The starting design was an antibody Fv for which the modelling found no convincing way to sit on its target, a prevent-host-death protein from a Gemmatimonadaceae bacterium, or possibly one domain of it.

The target sequence was: MKRSKVKAFTTEDYDSLETAISRGQKIALNRRGNEFVVVPSRLRVEGGREAIDSVHPTTGEKITIYVDEISGFEVLR

The starting VH and VL were: VH: EVQLVESGGGLVQPGGSLRLSCAASGFTLSDYGMHWVRQAPGQGLEWVAYISTYEGITSYADSVKGRFTISADTSKNTAYLQMNSLRAEDTAVYYCARNLGDLRLGIFSFTFGYWGQGTLVTVSS VL: DIQMTQSPSSLSASVGDRVTITCRASQSIKFGRAWYQQKPGKAPKLLIYSADSLQSGVPSRFSGSRSGTDFTLTISSLQPEDFATYYCQQANFPRYTVTFGQGTKVEIK

Modelled complex:
């Protein structure tokens, strides 16, 4: 089974994420081969790992996604 | 084991109605998005409709909007496609399909890992 | 909504050839992309999801890639069992809709 390789976030990735957080924009992201659409609320550090606190765009249920598990993301307009 | 079984296809006259069923087993229907996809004889795939009872969302292709209604009965683990005002161009094999991703985990993967074997709808005089 | 152009519409190739099929979306969207294989009389089978992730049980000769509005399916060494029609797919997450490409029929010479 082939899975996407995890790539480190670039400066542009961090800037785009912070902008999406400040504007309440949805993002699409790939985590371990699964695609998510979430509304990110903050980027934080937990136990030496970067984590994106997010909510489900329809139900508001919380989901936390670790940056080191993301192989890509895109801000949705 | 995930299984999807379509039923309710058949021959119907133009302007008529038909209700398709998609009986799901091996998973809880409300945890996933469910889709209908059709394929006219000798033609490509055309996405038709989506339902998520978890999200309370339905959506439709422009070609069927206002004529078709997707619904679900979670107690029967079954999705439905009510097709009204049928036209000759609605003739197709109708597949039901399930999203790969569990919606409870925030996964919005509109990729179809599981398909039924299809049910034929023929709209003809 | 998103317009999809799949090319070529058909091709003939020999066993062992490298085959590439391309889809172009009208908008640059990274996610919601998949590839399906369909053989006559059968339901479609998922090959690639998330543009480049290989579904379980799919041979490693299949791969996917993305560049801008284009995404491709590559078969590195075509086998006789790869005779089929291939479809790309793009999701439109804001609208909760899906668009398929028109298909590529692959014939073995």
């Amino acid at each position: 089974m082939k899975r996407s390789k995890v790539k480190a976030f670039t400066t542009e990735d961090y800037d785009s994420l912070e902008t999406a957080i400040s504007r309440g924009q949805k993002i699409a992201l790939n985590r371990r081969g699964n695609e998510f659409v979430v509304v990110p609320s903050r980027l934080r550090v937990e136990g030496g790992r970067e984590a994106i606190d997010s909510v489900h765009p329809t139900t508001g249920e919380k989901i936390t996604i670790y940056v080191d598990e993301i192989s890509g993301f895109e801000v949705l307009r | 084991e995930v299984q999807l079984v379509e039923s309710g296809g058949g021959l119907v006259q133009p302007g008529g109605s038909l209700r398709l069923s998609c009986a799901a087993s091996g998973f809880t229907l409300s945890d996933y998005g469910m889709h209908w996809v059709r394929q006219a004889p000798g033609q490509g795939l055309e996405w038709v409709a989506y339902i998520s009872t978890y999200e309370g969302i339905t959506s439709y292709a422009d070609s069927v909007k206002g004529r078709f209604t997707i619904s679900a009965d979670t107690s029967k683990n079954t999705a439905y496609l009510q097709m009204n005002s049928l036209r000759a161009e609605d003739t197709a094999v109708y597949y039901c399909a399930r999203n790969l991703g569990d919606l409870r985990l925030g996964i919005f993967s509109f990729t179809f890992g599981y398909w039924g074997q299809g049910t034929l709808v023929t709209v003809s005089s | 909504d998103i317009q999809m152009t799949q090319s070529p519409s058909s091709l003939s190739a020999s066993v062992g050839d490298r085959v590439t099929i391309t889809c172009r979306a009208s908008q640059s969207i990274k996610f919601g992309r998949a590839w399906y294989q369909q053989k006559p009389g059968k339901a479609p089978k998922l090959l690639i999801y998330s543009a480049d992730s290989l579904q379980s049980g799919v041979p490693s000769r299949f791969s996917g890639s993305r560049s801008g509005t284009d995404f491709t399916l590559t078969i590195s060494s075509l086998q006789p069992e790869d005779f089929a029609t291939y479809y790309c797919q793009q999701a439109n997450f804001p609208r909760y809709t899906v668009t398929f490409g028109q298909g590529t029929k692959v014939e073995i010479k």

Residues are numbered sequentially along each chain, without an antibody numbering scheme. Every structure and every change in binding described here was a computational prediction, not an observation.

The first trial, VH G106A + VL I29R, was predicted to strengthen binding. The Fv now had a defined pose, in which VH Ala106, in CDR-H3, made a backbone-to-backbone hydrogen bond with Val37 on a target strand. VL Arg29, in CDR-L1, only brushed the target's Glu74 and Arg77. Alanine is less flexible than glycine and may have steadied the loop, but the substitutions came together, so neither could claim the credit. Both were carried forward in what became the current lead.

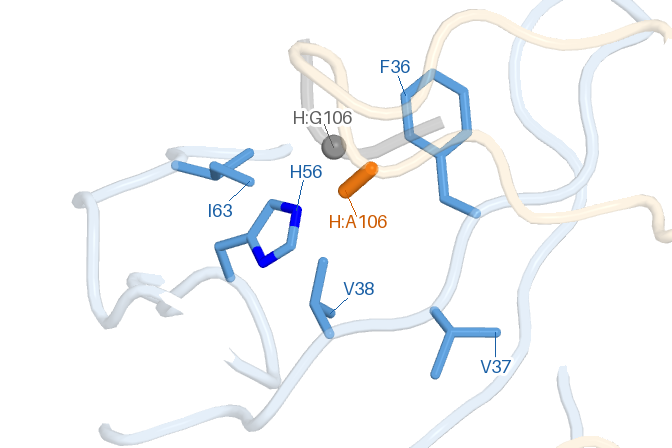
VH G106A near target Phe36, Val37, Val38, His56 and Ile63, with the old side chain gray, the new one orange and the target's residues blue. Dashes in these pictures mark polar contacts in a single prediction; the text goes by what most predictions agree on, which may be fewer bonds.

In the next trial, VH S109D left predicted binding about the same. VH Ser109, in CDR-H3, had hardly touched target Glu35, and aspartate put a negative charge close to that acid. Elsewhere, VL Pro94 gained packing against target Leu76. Like charges would normally repel, but no net penalty showed, and the current lead stood.

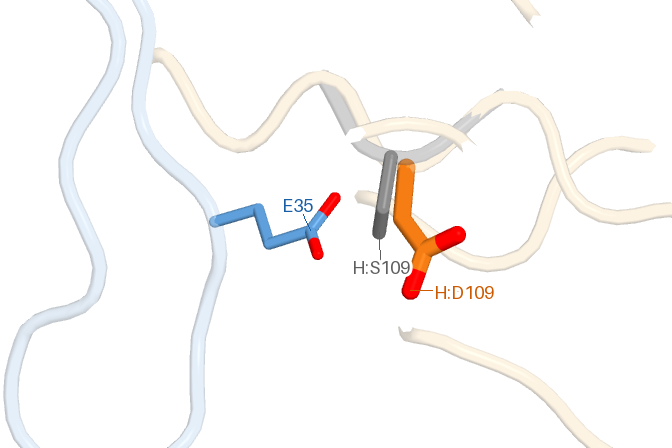
VH S109D beside target Glu35.

VL K30R was also computed to be neutral and was not kept. VL Lys30, in CDR-L1, had hydrogen-bonded to the backbone of target Phe73, packed against Glu74 and bonded to Glu74 through its own backbone. Arginine retained the Glu74 contacts and exchanged the Phe73 bond for packing on target Gly72. Either long, positive side chain seemed to suit this spot.

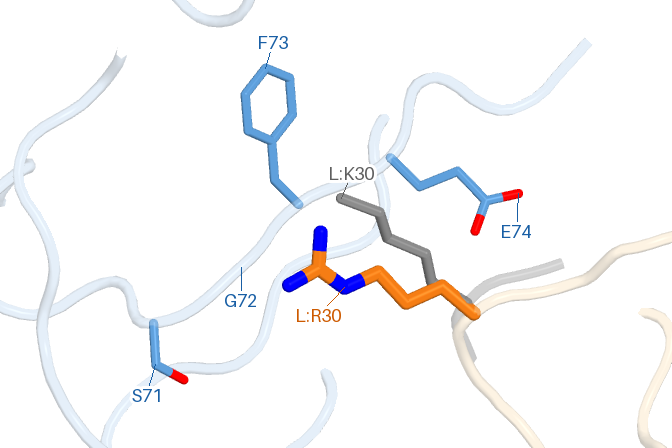
VL K30R with target Ser71, Gly72, Phe73 and Glu74.

With VH A106R + VL G32R, the modelled interface deteriorated severely. VH Ala106 and VL Gly32, in CDR-L1, had used their backbones to hydrogen-bond with target Val37 and Glu35, respectively, and the variant had no reliable pose. Such close approaches plausibly left little room for arginine, although either substitution could have been responsible.

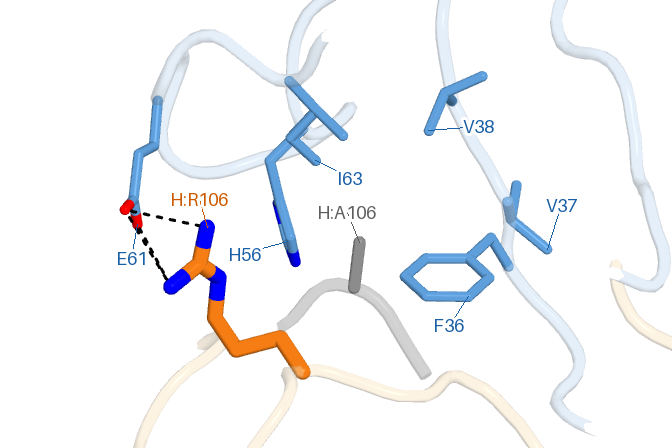
VH A106R among target Phe36, Val37, Val38, His56, Glu61 and Ile63.

VH Y54S + F108S was predicted to weaken binding greatly. VH Tyr54, in CDR-H2, had rested against target His56 and Thr59 and hydrogen-bonded to Glu61. VH Phe108, in CDR-H3, had paired its backbone with that of target Glu35 while packing against Val37, His56 and Pro57. With serine at both positions, no dependable pose remained, perhaps because so much aromatic surface had been removed around target His56.

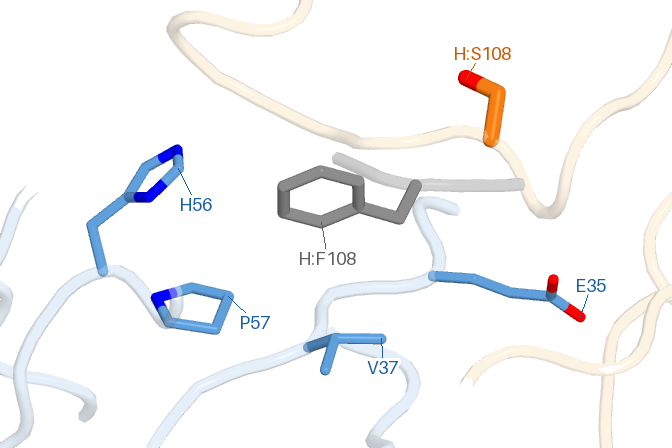
VH F108S, with the variant laid onto the earlier design's pose, near target Glu35, Val37, His56 and Pro57.

The trial of VH I107Y + VL F31Q was computed to be unfavorable. VH Ile107, in CDR-H3, had lain against target Asn34 and Phe36. VL Phe31, in CDR-L1, had covered a broad target patch formed by Ala28, Leu29, Asn30, Glu35, Gly72, Phe73 and Glu74. The variant could not be placed with confidence. Tyrosine may have been too bulky, or flexible glutamine a poor replacement for a flat ring.

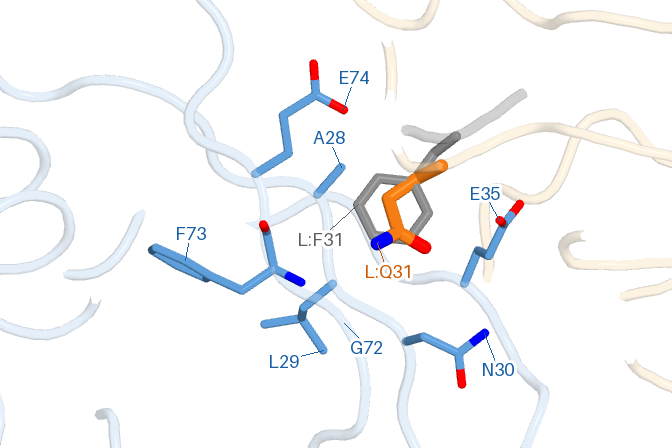
VL F31Q with target Ala28, Leu29, Asn30, Glu35, Gly72, Phe73 and Glu74.

VL S28R + F31H made no appreciable difference to predicted binding. At VL position 28, in CDR-L1, arginine merely grazed target Glu74, as serine had. VL His31 covered most of the phenylalanine's patch, losing target Asn30 but adding hydrogen bonds to Glu74. Elsewhere, VH Ala106 gained packing on target His56, and VL Phe93 and Pro94 on Leu76, while VL Ser50 lost its hydrogen bond to target Glu35. A polar ring could apparently serve here, at least in this pairing, but the current lead stayed.

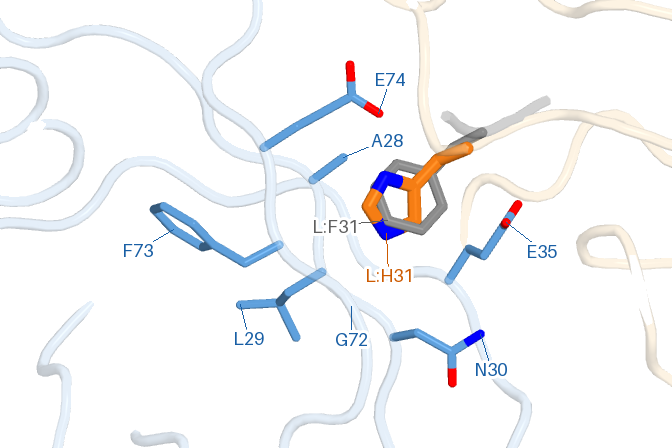
VL F31H with target Ala28, Leu29, Asn30, Glu35, Gly72, Phe73 and Glu74.

VH F108E + VL F93Y was predicted to diminish binding, and it left no trustworthy pose. VL Phe93, in CDR-L3, had only skimmed target Val37 and Leu76, whereas VH Phe108 had been well engaged. Putting an acid against the nonpolar Val37 and Pro57 of the target, near its Glu35, seemed the likelier cause, though the pair did not prove it.

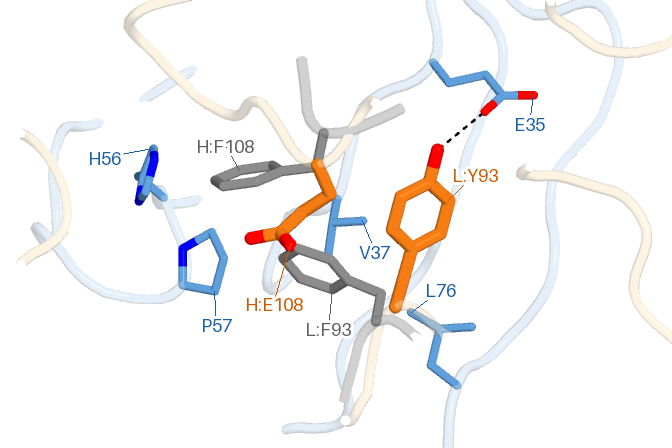
VH F108E + VL F93Y with target Glu35, Val37, His56, Pro57 and Leu76.

For VH F108S alone, the modelled interface deteriorated. Serine held no stable contact with the target, so both the ring's packing and the backbone bond to target Glu35 were gone. The loss spread along CDR-H3: VH Leu103 and Ala106 gave up their backbone hydrogen bonds to target His56 and Val37, respectively, and VH Ile107 left target Asn34. New packing of VH Ile107 on target Val37 and VL Pro94 on target Leu76 did not compensate. This suggested that the ring held the loop where its backbone could meet the target.

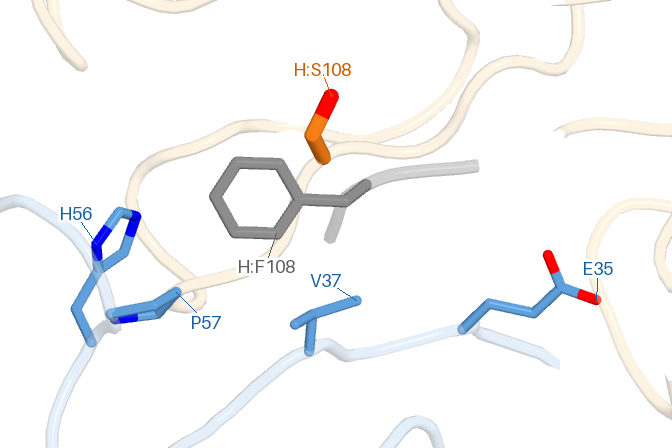
VH F108S with target Glu35, Val37, His56 and Pro57.

VH I107F + VL S50D was computed to be strongly unfavorable. VL Ser50, in CDR-L2, had touched and hydrogen-bonded to target Glu35, so aspartate would have set one acid against another. Phenylalanine, like tyrosine earlier, may have fitted poorly where VH Ile107 met target Asn34 and Phe36. With no credible pose and both substitutions present, these remained inferences.

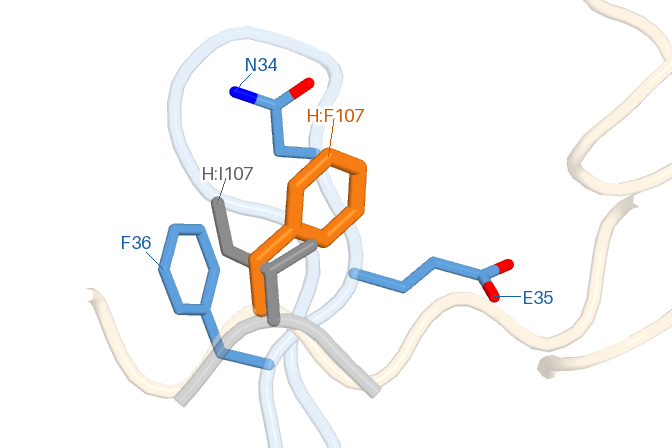
VH I107F near target Asn34, Glu35 and Phe36.

Predicted binding was essentially unchanged by VH Y54V, which was set aside. Valine only brushed target Thr59, giving up the tyrosine's packing and its hydrogen bond to target Glu61. VH Glu55 also lost a hydrogen bond to target Thr58, while VH Ala106 gained packing on target His56. The tyrosine's contacts thus appeared dispensable.

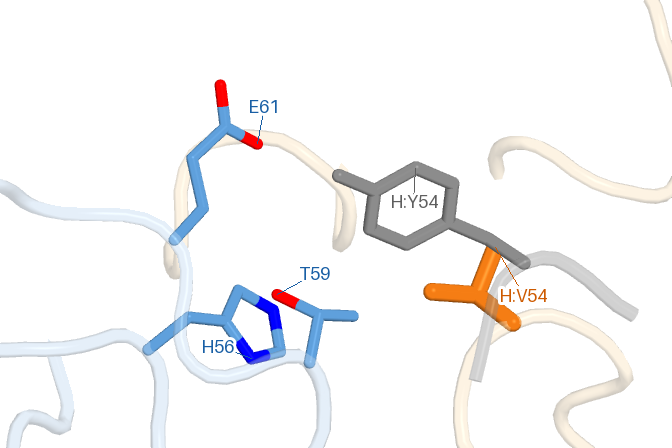
VH Y54V with target His56, Thr59 and Glu61.

The trial of VH L105F likewise left the modelled interface no better and no worse. At this CDR-H3 position, leucine and phenylalanine both made only glancing contact with target Phe36, so the ring presumably had little to grip. The current lead kept its leucine.

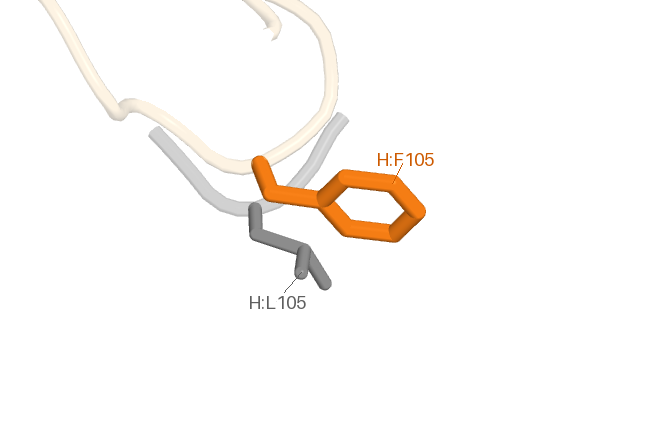
VH L105F, with no target residue close enough to be drawn.

VH Y54F was predicted to boost binding. Without the hydroxyl, the hydrogen bond to target Glu61 disappeared, but the ring still lay against His56 and Thr59 and now reached Thr58 too. As with valine, VH Ala106 gained packing on target His56 and VH Glu55 lost its bond to target Thr58. One reading was that the hydroxyl had been a mild liability, and that phenylalanine shed it while keeping the packing that valine lacked. VH Phe54 joined the current lead.

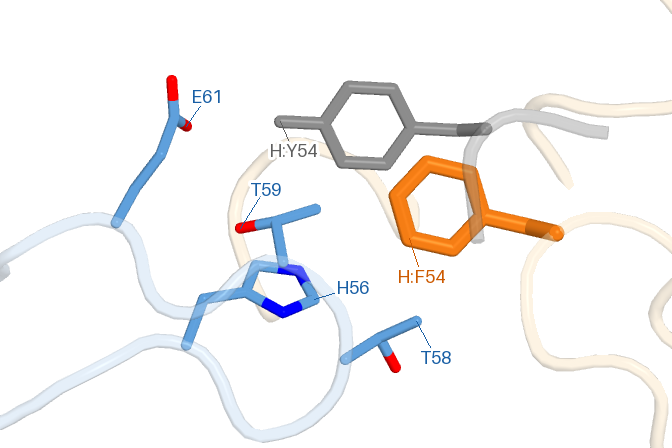
VH Y54F with target His56, Thr58, Thr59 and Glu61.

VH F108T + VL D52T was predicted to weaken binding sharply. Neither threonine kept a lasting contact with the target. VL Asp52, in CDR-L2, had scarcely touched target Ser4, whereas VH Phe108 had supplied packing and the backbone bond to target Glu35. Given the serine result, the missing ring was the natural suspect, although the VL substitution may have contributed.

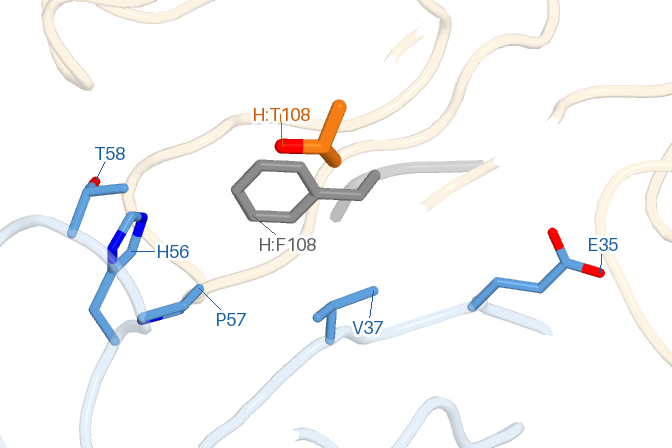
VH F108T with target Glu35, Val37, His56, Pro57 and Thr58.

With VH F108Y + VL Y49Q, the modelled interface improved. VH Tyr108 preserved the backbone bond to target Glu35 and the packing on Val37 and Pro57, though not on His56, and VH Glu55 regained its hydrogen bond to target Thr58. At VL framework position 49, glutamine just grazed target Gly33, as tyrosine had. Keeping a ring at VH 108 fitted the earlier trials, but the contacts did not clearly explain the gain or assign it to either substitution. Both were kept.

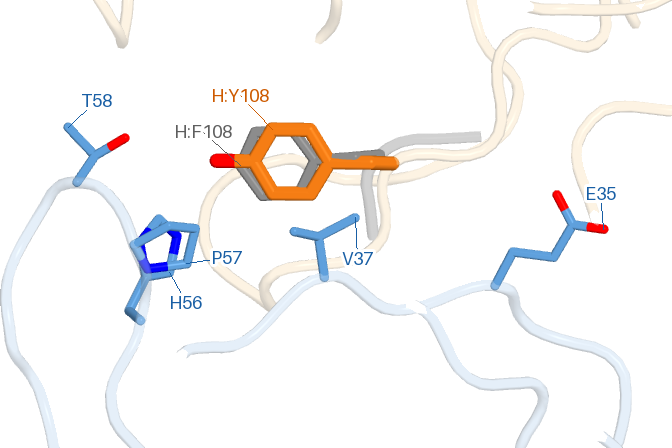
VH F108Y with target Glu35, Val37, His56, Pro57 and Thr58.

That design, carrying VH Y54F + G106A + F108Y and VL I29R + Y49Q, was the best overall. It was predicted to bind far better than the start, with moderate confidence in its interface. In its model, VL Arg29 formed a salt bridge with target Glu74, and VL Phe93 packed against target Val37.

Its sequences were: VH: EVQLVESGGGLVQPGGSLRLSCAASGFTLSDYGMHWVRQAPGQGLEWVAYISTFEGITSYADSVKGRFTISADTSKNTAYLQMNSLRAEDTAVYYCARNLGDLRLAIYSFTFGYWGQGTLVTVSS VL: DIQMTQSPSSLSASVGDRVTITCRASQSRKFGRAWYQQKPGKAPKLLIQSADSLQSGVPSRFSGSRSGTDFTLTISSLQPEDFATYYCQQANFPRYTVTFGQGTKVEIK

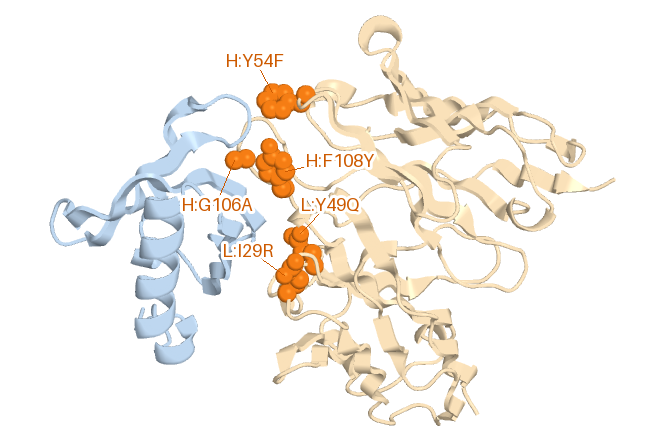
The whole final complex, with the target pale blue, the binder pale orange and the side chains that differ from the start as orange spheres.

So what did this target want? The predictions favored a CDR-H3 whose backbone paired with the target strand at Glu35 and Val37, with small alanine at VH 106, isoleucine at VH 107 and, most clearly, an aromatic ring at VH 108. They favored phenylalanine at VH 54, against target His56 and Thr59. In VL, they were consistent with a ring at 31 to cover the broad patch, positive side chains at 29 and 30 near target Glu74, and Gly32 and Ser50 beside target Glu35.

Above all, the predictions argued against small or acidic side chains at VH 108. Less certainly, because these came only in pairs, they disfavored arginine at VH 106 or VL 32, aromatic rings at VH 107, glutamine at VL 31 and aspartate at VL 50.